# Antibody recognition of the KhpB R3H domain

The target is the R3H domain of the RNA-binding protein KhpB from Streptococcus pneumoniae serotype 2.

Target sequence: EHRAEVLQTYAQKLATRVLEEGRSHKTDPMSNSERKIIHRIISRMDGVTSYSEGDEPNRYVVVDTE

Starting antibody Fv, numbered sequentially along each chain: VH: QVQLVQSGAEVKKPGASVKVSCKASGYLTPDDTINWMRQAPGQGLEWMGWISLEDGATTYADKFQGRVTFTLDTSISTAYMELSRLRSDDTAVYYCARAINLLRLSIVTKWGQGTLVTVSS VL: DVVMTQSPLSLPVTLGQPASISCRSSQSLLSWNDFDSLHWYLQKPGQSPQLLIYLASVRDWGVPDRFSGSGSGTDFTLKISRVEAEDVGVYYCMQALGSPSTFGQGTKLEIK

Co-folded model of the target and the binder:
């Protein structure tokens, strides 16, 4: 519950940086369930996209311009 | 919801030890920590340290290093804090608290009801 | 250690009036992911502390919207727009960026 709120705020901050700077940004490594939350949030936002990269336990989300 | 239920009040003499239990119920993740705080009568809150639910790793505030030990019994979802060589100024309410941890942030979200430990001769 | 300084330490307030509590840290609490690791707790008389505001400005579930948190870096404020009787207690700010975690001294809010 608190985790979802934090991840939502984080994804929004990341997307804002991507749009402002015009380049990709990556998260810290995180669990699959956390990455799914980030992907869901990004998918609902205009102008940005996301994908996972790396191998567990160092797998993270990349947020990029669409 | 997470709940933390602590053991009952204790009266101890100087030089003794006390072990406070903290039984957790509800959903906890391996990234969570159990933090321990204390509050002397009429005083503020003081952080003592935490124990990781993932691997039992501990961090102790320097003030308590060498006198406090945190342990876990995962079979009964219970954390313990043991404080040794008690002094009268260790009289306080001791709290366990659950913190969530992600993105290198730690947020204490839920506190136990507290355990009064009185140290007197 | 990061020193947390609250003011005022005693806050008598008339019911229905606003209240403001300041918390200052000796070091910036802004993390590298741009969250302030600063949390506010209320300890009502005879109770354990309860979370009000986390990450400087996010209200915990069930906390009335008359409570708000603001600030960043080293200077933080908790505001209550209209104090109610149930708001009586001691308010603590807590930093959890550095080790050890540290608390402010507490602000005792009373109805006068």
């Amino acid at each position: 519950e608190h985790r979802a709120e934090v991840l939502q705020t984080y994804a929004q901050k990341l997307a804002t940086r991507v749009l402002e700077e015009g380049r990709s940004h990556k998260t810290d490594p995180m669990s699959n369930s956390e990455r799914k939350i980030i992907h869901r949030i990004i998918s609902r936002m205009d102008g940005v996209t996301s994908y996972s990269e790396g191998d567990e336990p160092n797998r993270y989300v990349v947020v990029d311009t669409e | 919801q997470v709940q933390l239920v602590q053991s009952g009040a204790e009266v101890k003499k100087p030089g003794a030890s006390v072990k406070v239990s903290c039984k957790a119920s509800g959903y906890l993740t391996p990234d969570d920590t159990i933090n321990w705080m204390r509050q002397a009568p009429g005083q503020g809150l003081e952080w003592m340290g935490w124990i990781s639910l993932e691997d039992g790793a501990t961090t102790y505030a320097d003030k308590f290093q060498g006198r406090v030990t945190f342990t876990l019994d995962t079979s009964i979802s219970t954390a313990y804090m043991e404080l040794s060589r008690l002094r009268s100024d260790d009289t306080a309410v001791y709290y366990c608290a659950r913190a969530i941890n992600l993105l290198r942030l730690s947020i204490v979200t839920k506190w136990g009801q507290g355990t009064l430990v009185t140290v007197s001769s | 250690d990061v020193v947390m300084t609250q003011s005022p330490l005693s806050l008598p307030v008339t019911l229905g009036q606003p209240a403001s509590i300041s918390c200052r840290s000796s070091q910036s609490l802004l993390s590298w992911n741009d969250f302030d690791s600063l949390h506010w707790y209320l300890q009502k008389p005879g109770q354990s502390p309860q979370l009000l505001i986390y990450l400087a400005s996010v209200r915990d579930w069930g906390v009335p919207d008359r409570f708000s948190g603001s600030g960043s870096g080293t200077d933080f404020t908790l505001k209550i727009s209209r104090v109610e009787a149930e708001d009586v207690g001691v308010y603590y700010c807590m930093q959890a960026l550095g080790s050890p975690s540290t608390f402010g001294q507490g602000t005792k809010l009373e109805i006068k």

All structures and binding outcomes described here come from computation, not measurement.

## The CDR-H3 loop and its neighbours

With heavy-chain T109->D / light-chain N33->F, predicted binding is about the same as for the starting design. D109 adds a hydrogen bond to target H2 but sits near the like-charged E1, while F33 reaches beyond target Y10 to D28 and M30. Losses elsewhere may offset these gains, including the salt bridge from heavy-chain R104 to target D28. Neither mutation is kept.

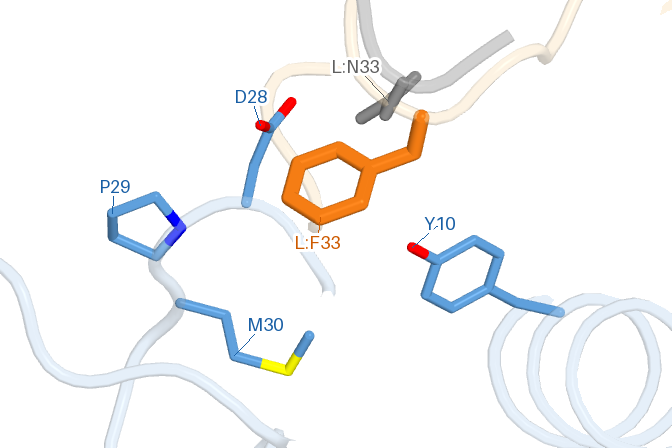
Light-chain N33->F by target Y10, D28 and M30, with the old side chain overlaid in gray, the new one orange and target residues blue. These views use one predicted model apiece and draw its polar contacts as dashes; only those that persist from model to model count as bonds in the text.

Heavy-chain N101->W / R104->N is predicted to bind far worse. N101 only grazes target R3, whereas R104 pairs with target D28. Lost charge or added bulk could be responsible, but the mutant has no reliable modelled placement to explain the result.

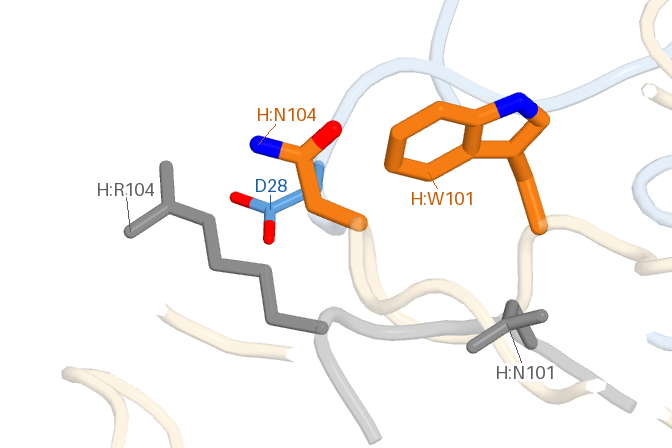
Heavy-chain N101->W / R104->N with target D28.

Heavy-chain L103->V / T109->N is expected to hurt greatly. The original residues rest against target Y10 and H2, respectively. A shorter valine might fail to reach the tyrosine, although the new complex is too uncertain to tell.

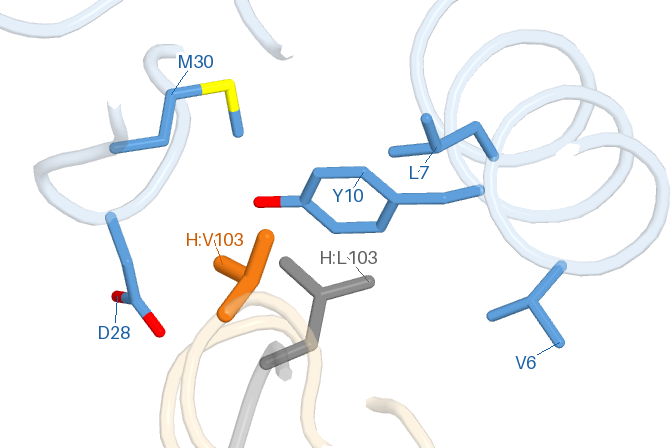
Heavy-chain L103->V with target L7, Y10 and M30.

## Around target R3 and V6

Heavy-chain D32->Y / light-chain W32->N leaves predicted binding essentially unchanged and is not retained. Tyrosine gives up the salt bridge to target R3, but heavy-chain D31 forms one instead, which may compensate. The light-chain mutation removes only a glancing contact with target D28.

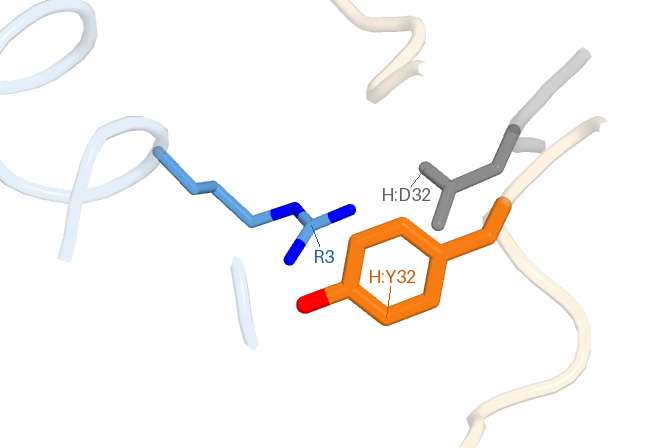
Heavy-chain D32->Y with target R3.

For heavy-chain I100->D / light-chain F35->S, predicted binding is far weaker. I100 lies against target H2 and R3, and F35 covers V6, T9, Y10 and K13 along the target helix. Small polar replacements plausibly remove much of this packing, and no dependable binding arrangement emerges.

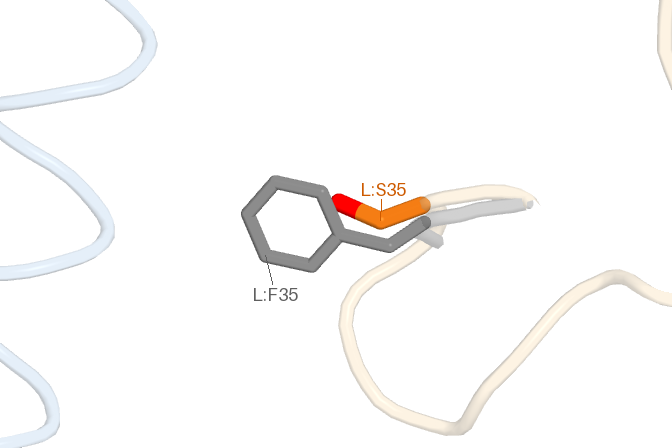
Light-chain F35->S, with the old binder overlaid on the new pose and no target residue near enough to draw.

The design with heavy-chain R98->E / L102->E is predicted to bind far worse. Reversing the charge of R98 might relieve repulsion from target R3, but L102 occupies a largely nonpolar patch formed by target R3, V6 and L7. Burying glutamate there is probably costly, though the new contacts cannot be assigned.

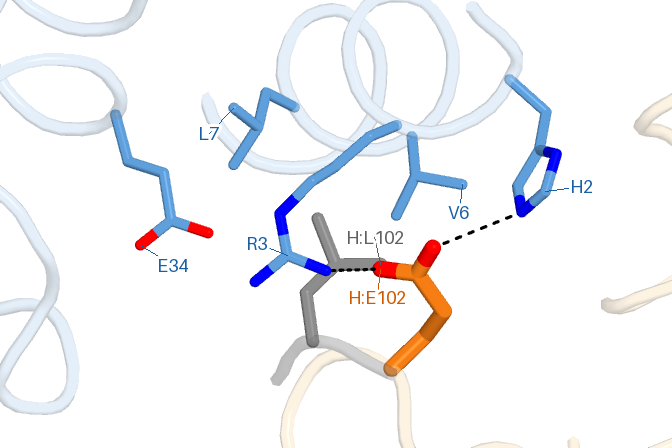
Heavy-chain L102->E with target R3, V6 and L7.

Heavy-chain T29->S / L102->V is predicted to bind far better and replaces the start as the best design so far. V102 still contacts target R3, V6 and L7, while S29 loses the hydrogen bond to R3. Heavy-chain L103 gains packing against target M30 and a backbone hydrogen bond to target E34. The smaller valine may let the loop settle more closely, but neither mutation is tested alone.

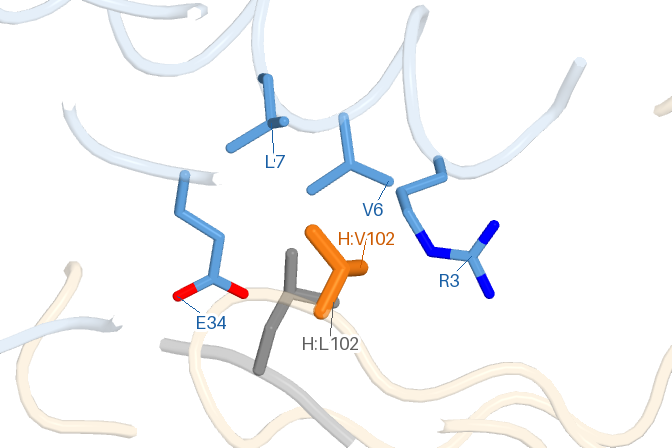
Heavy-chain L102->V with target R3, V6, L7 and E34.

## The light-chain flank and the start of the helix

Heavy-chain I100->E / light-chain L55->W makes predicted binding far weaker than in the best design so far. I100 meets target H2 and R3, and L55 touches target V6. An acid near target E1 or an oversized ring against V6 could each interfere, but the mutant's position on the target is unresolved.

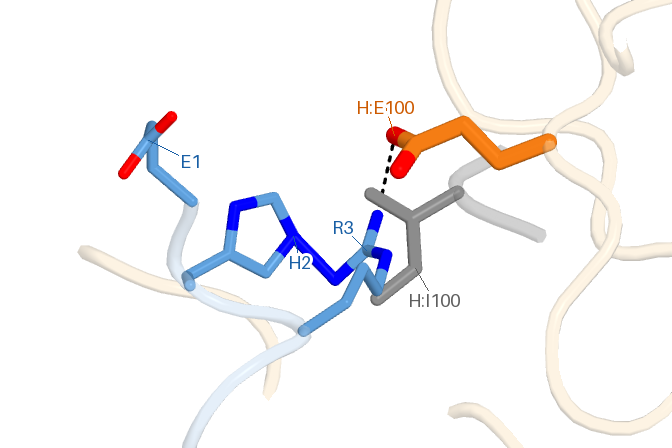
Heavy-chain I100->E with target E1, H2 and R3.

Light-chain W32->N / W61->Y is expected to make little difference and is not carried forward. In the best design so far, W32 lies against target Y10, T27 and D28. Asparagine keeps only the D28 contact but adds a hydrogen bond there, perhaps an even trade. Neither residue at position 61 steadily touches the target.

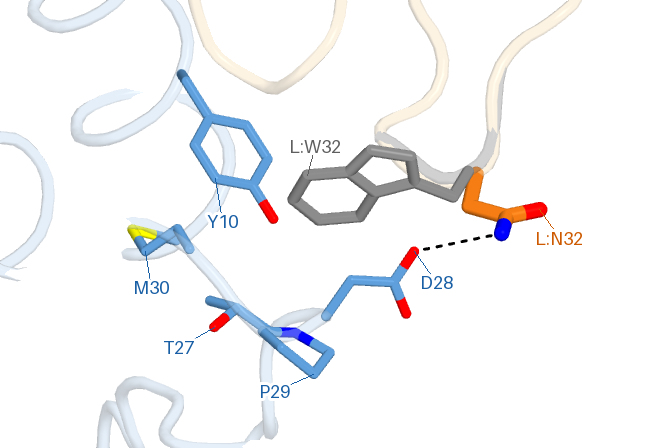
Light-chain W32->N with target Y10, T27 and D28.

Light-chain Y54->K / W61->K is expected to hurt severely. The framework residue Y54 contacts target H2 and hydrogen-bonds to target E5. K54 instead forms a salt bridge with E5 and touches target V6, while K61 only brushes E5. Light-chain F35 loses V6, and light-chain D60 now sits near the like-charged E5. The new salt bridge apparently cannot repay these disturbances.

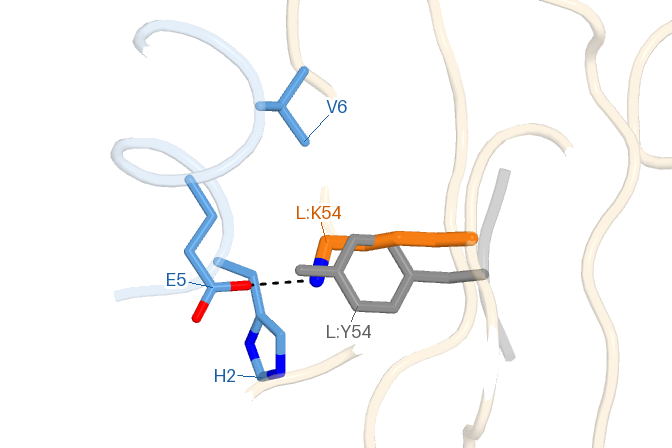
Light-chain Y54->K with target H2, E5 and V6.

## The central CDR-H3 contacts

With heavy-chain D32->E / V102->D, the antibody is predicted to bind far worse. It adopts a different pose, in which E32 lacks the salt bridge to target R3 and D102 leaves target R3, V6 and L7 to pair with R40. As with glutamate at 102, this suggests that the patch disfavors an acid.

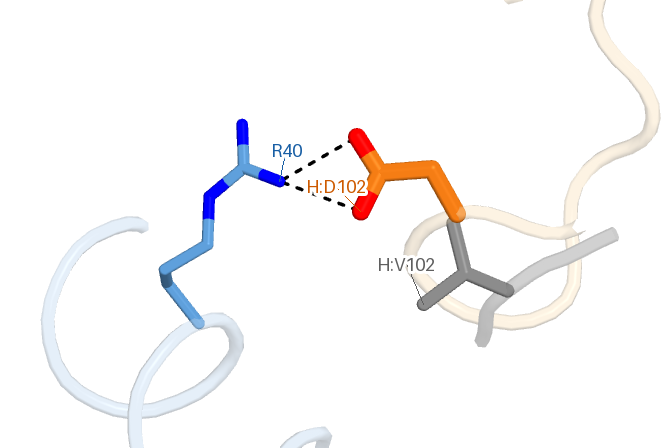
Heavy-chain V102->D with target R40, the old binder overlaid on the new pose.

Predicted binding is weaker for heavy-chain R98->H / I100->D. H98 escapes repulsion from target R3 but loses a salt bridge to target E1. D100 trades packing against target H2 and R3 for a hydrogen bond to H2, and its charge lies close to E1. Each design with an acid at 100 fares worse, though always alongside another mutation.

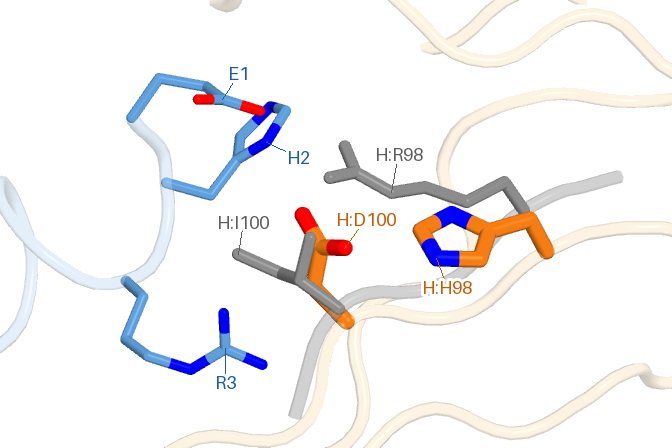
Heavy-chain R98->H / I100->D with target E1, H2 and R3.

Heavy-chain L103->R / light-chain W32->K is predicted to bind far worse. R103 keeps leucine's contacts with target L7, Y10 and M30, adding a hydrogen bond to Y10 and a salt bridge to D28. However, K32 loses the tryptophan's contacts, and heavy-chain D31 approaches the like-charged target E34. These changes, or the cost of partly burying arginine, may outweigh the new bonds.

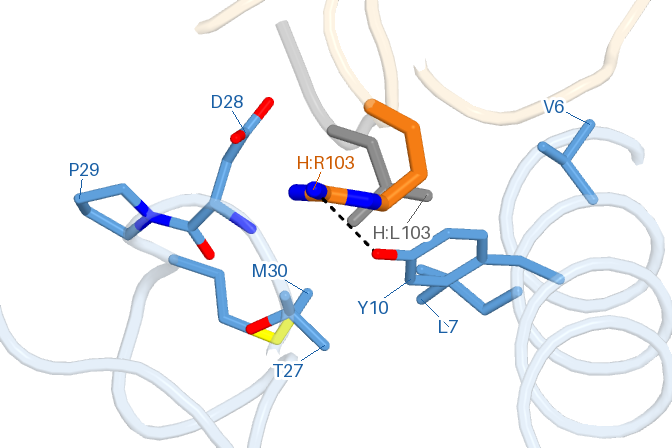
Heavy-chain L103->R with target L7, Y10, D28 and M30.

## The target loop and the helix edge

Heavy-chain T109->D / light-chain W32->S is expected to hurt. D109 stays against target H2 and adds a hydrogen bond. S32 hydrogen-bonds to target D28 but gives up packing against Y10, T27 and D28. That lost surface is a plausible cause, since asparagine retains some of it in the same background.

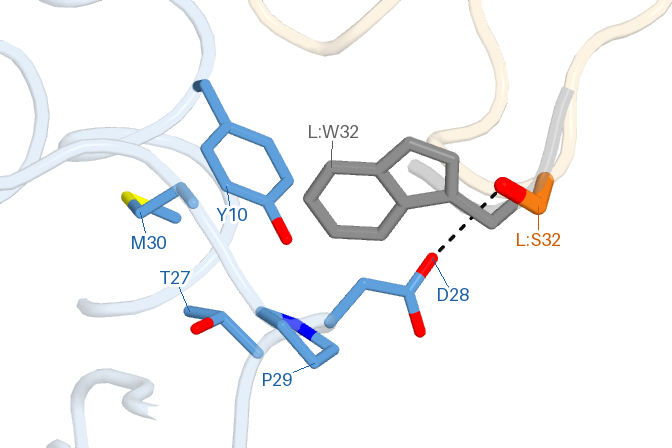
Light-chain W32->S with target Y10, T27 and D28.

With heavy-chain I100->V / light-chain V58->M, predicted binding is stronger, and this becomes the best design so far. V100 keeps target R3 but releases H2, and heavy-chain N101 gains a backbone hydrogen bond to R3. Where V58 makes no lasting contact, the longer methionine reaches target E5 and V6. Either mutation could supply the benefit.

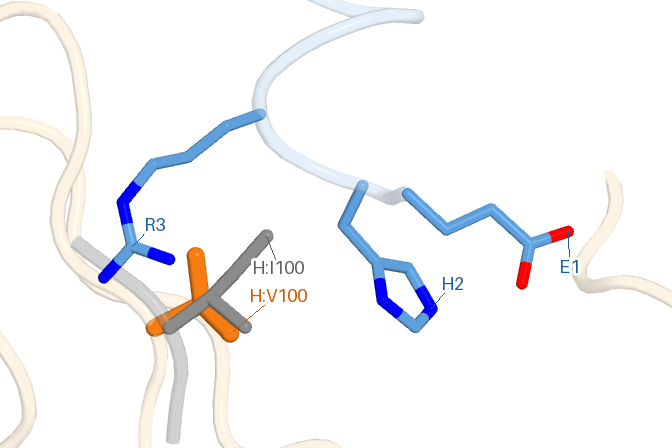
Heavy-chain I100->V with target E1, H2 and R3.

Added to this design, heavy-chain T109->D / light-chain N33->F is expected to help slightly, and both mutations are kept. D109 again adds a hydrogen bond to target H2, and F33 extends from target Y10 to D28 and M30. Light-chain M58 also reaches target T9. This time no contacts are lost elsewhere, which may explain why the pair fares better than in the starting background.

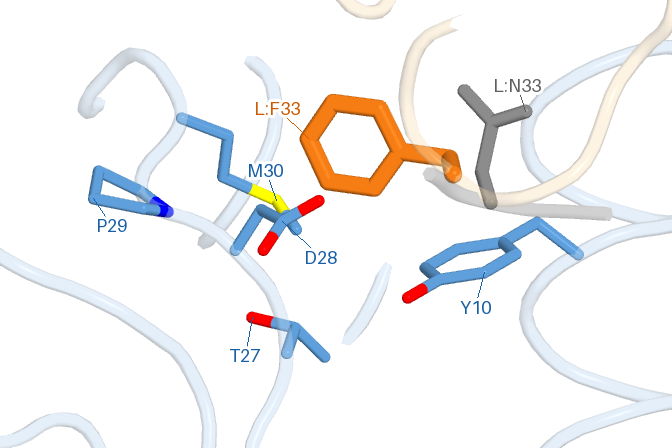
Light-chain N33->F with target Y10, D28 and M30.

## The assembled interface

The best design overall carries heavy-chain T29->S / I100->V / L102->V / T109->D and light-chain N33->F / V58->M. It is predicted to bind far better than the start, with a confidently modelled interface.

Final sequence: VH: QVQLVQSGAEVKKPGASVKVSCKASGYLSPDDTINWMRQAPGQGLEWMGWISLEDGATTYADKFQGRVTFTLDTSISTAYMELSRLRSDDTAVYYCARAVNVLRLSIVDKWGQGTLVTVSS VL: DVVMTQSPLSLPVTLGQPASISCRSSQSLLSWFDFDSLHWYLQKPGQSPQLLIYLASMRDWGVPDRFSGSGSGTDFTLKISRVEAEDVGVYYCMQALGSPSTFGQGTKLEIK

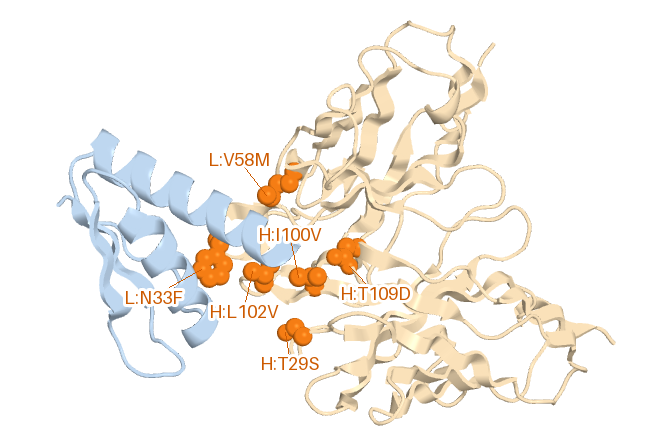
The final complex, with the target pale blue, the binder pale orange and side chains that differ from the start as orange spheres.

The predictions favor a nonpolar core against target R3, V6, L7, Y10 and M30, supplied by compact valines at heavy-chain 100 and 102 and leucine at 103. On the light chain, they favor aromatic rings at 33 and 35 around target Y10, tyrosine at 54 against H2, and leucine at 55 and methionine at 58 over V6. Light-chain 32 accepts tryptophan or asparagine beside target D28. Polar partners complete the rim, with heavy-chain D32 meeting target R3, and heavy-chain D109 and light-chain D60 meeting target H2.

Because the mutations come in pairs, single-position preferences remain inferences. The predictions argue against charges at heavy-chain 100, 102 and 103, and against replacing light-chain contact aromatics with lysine or serine, even when a new salt bridge or hydrogen bond results.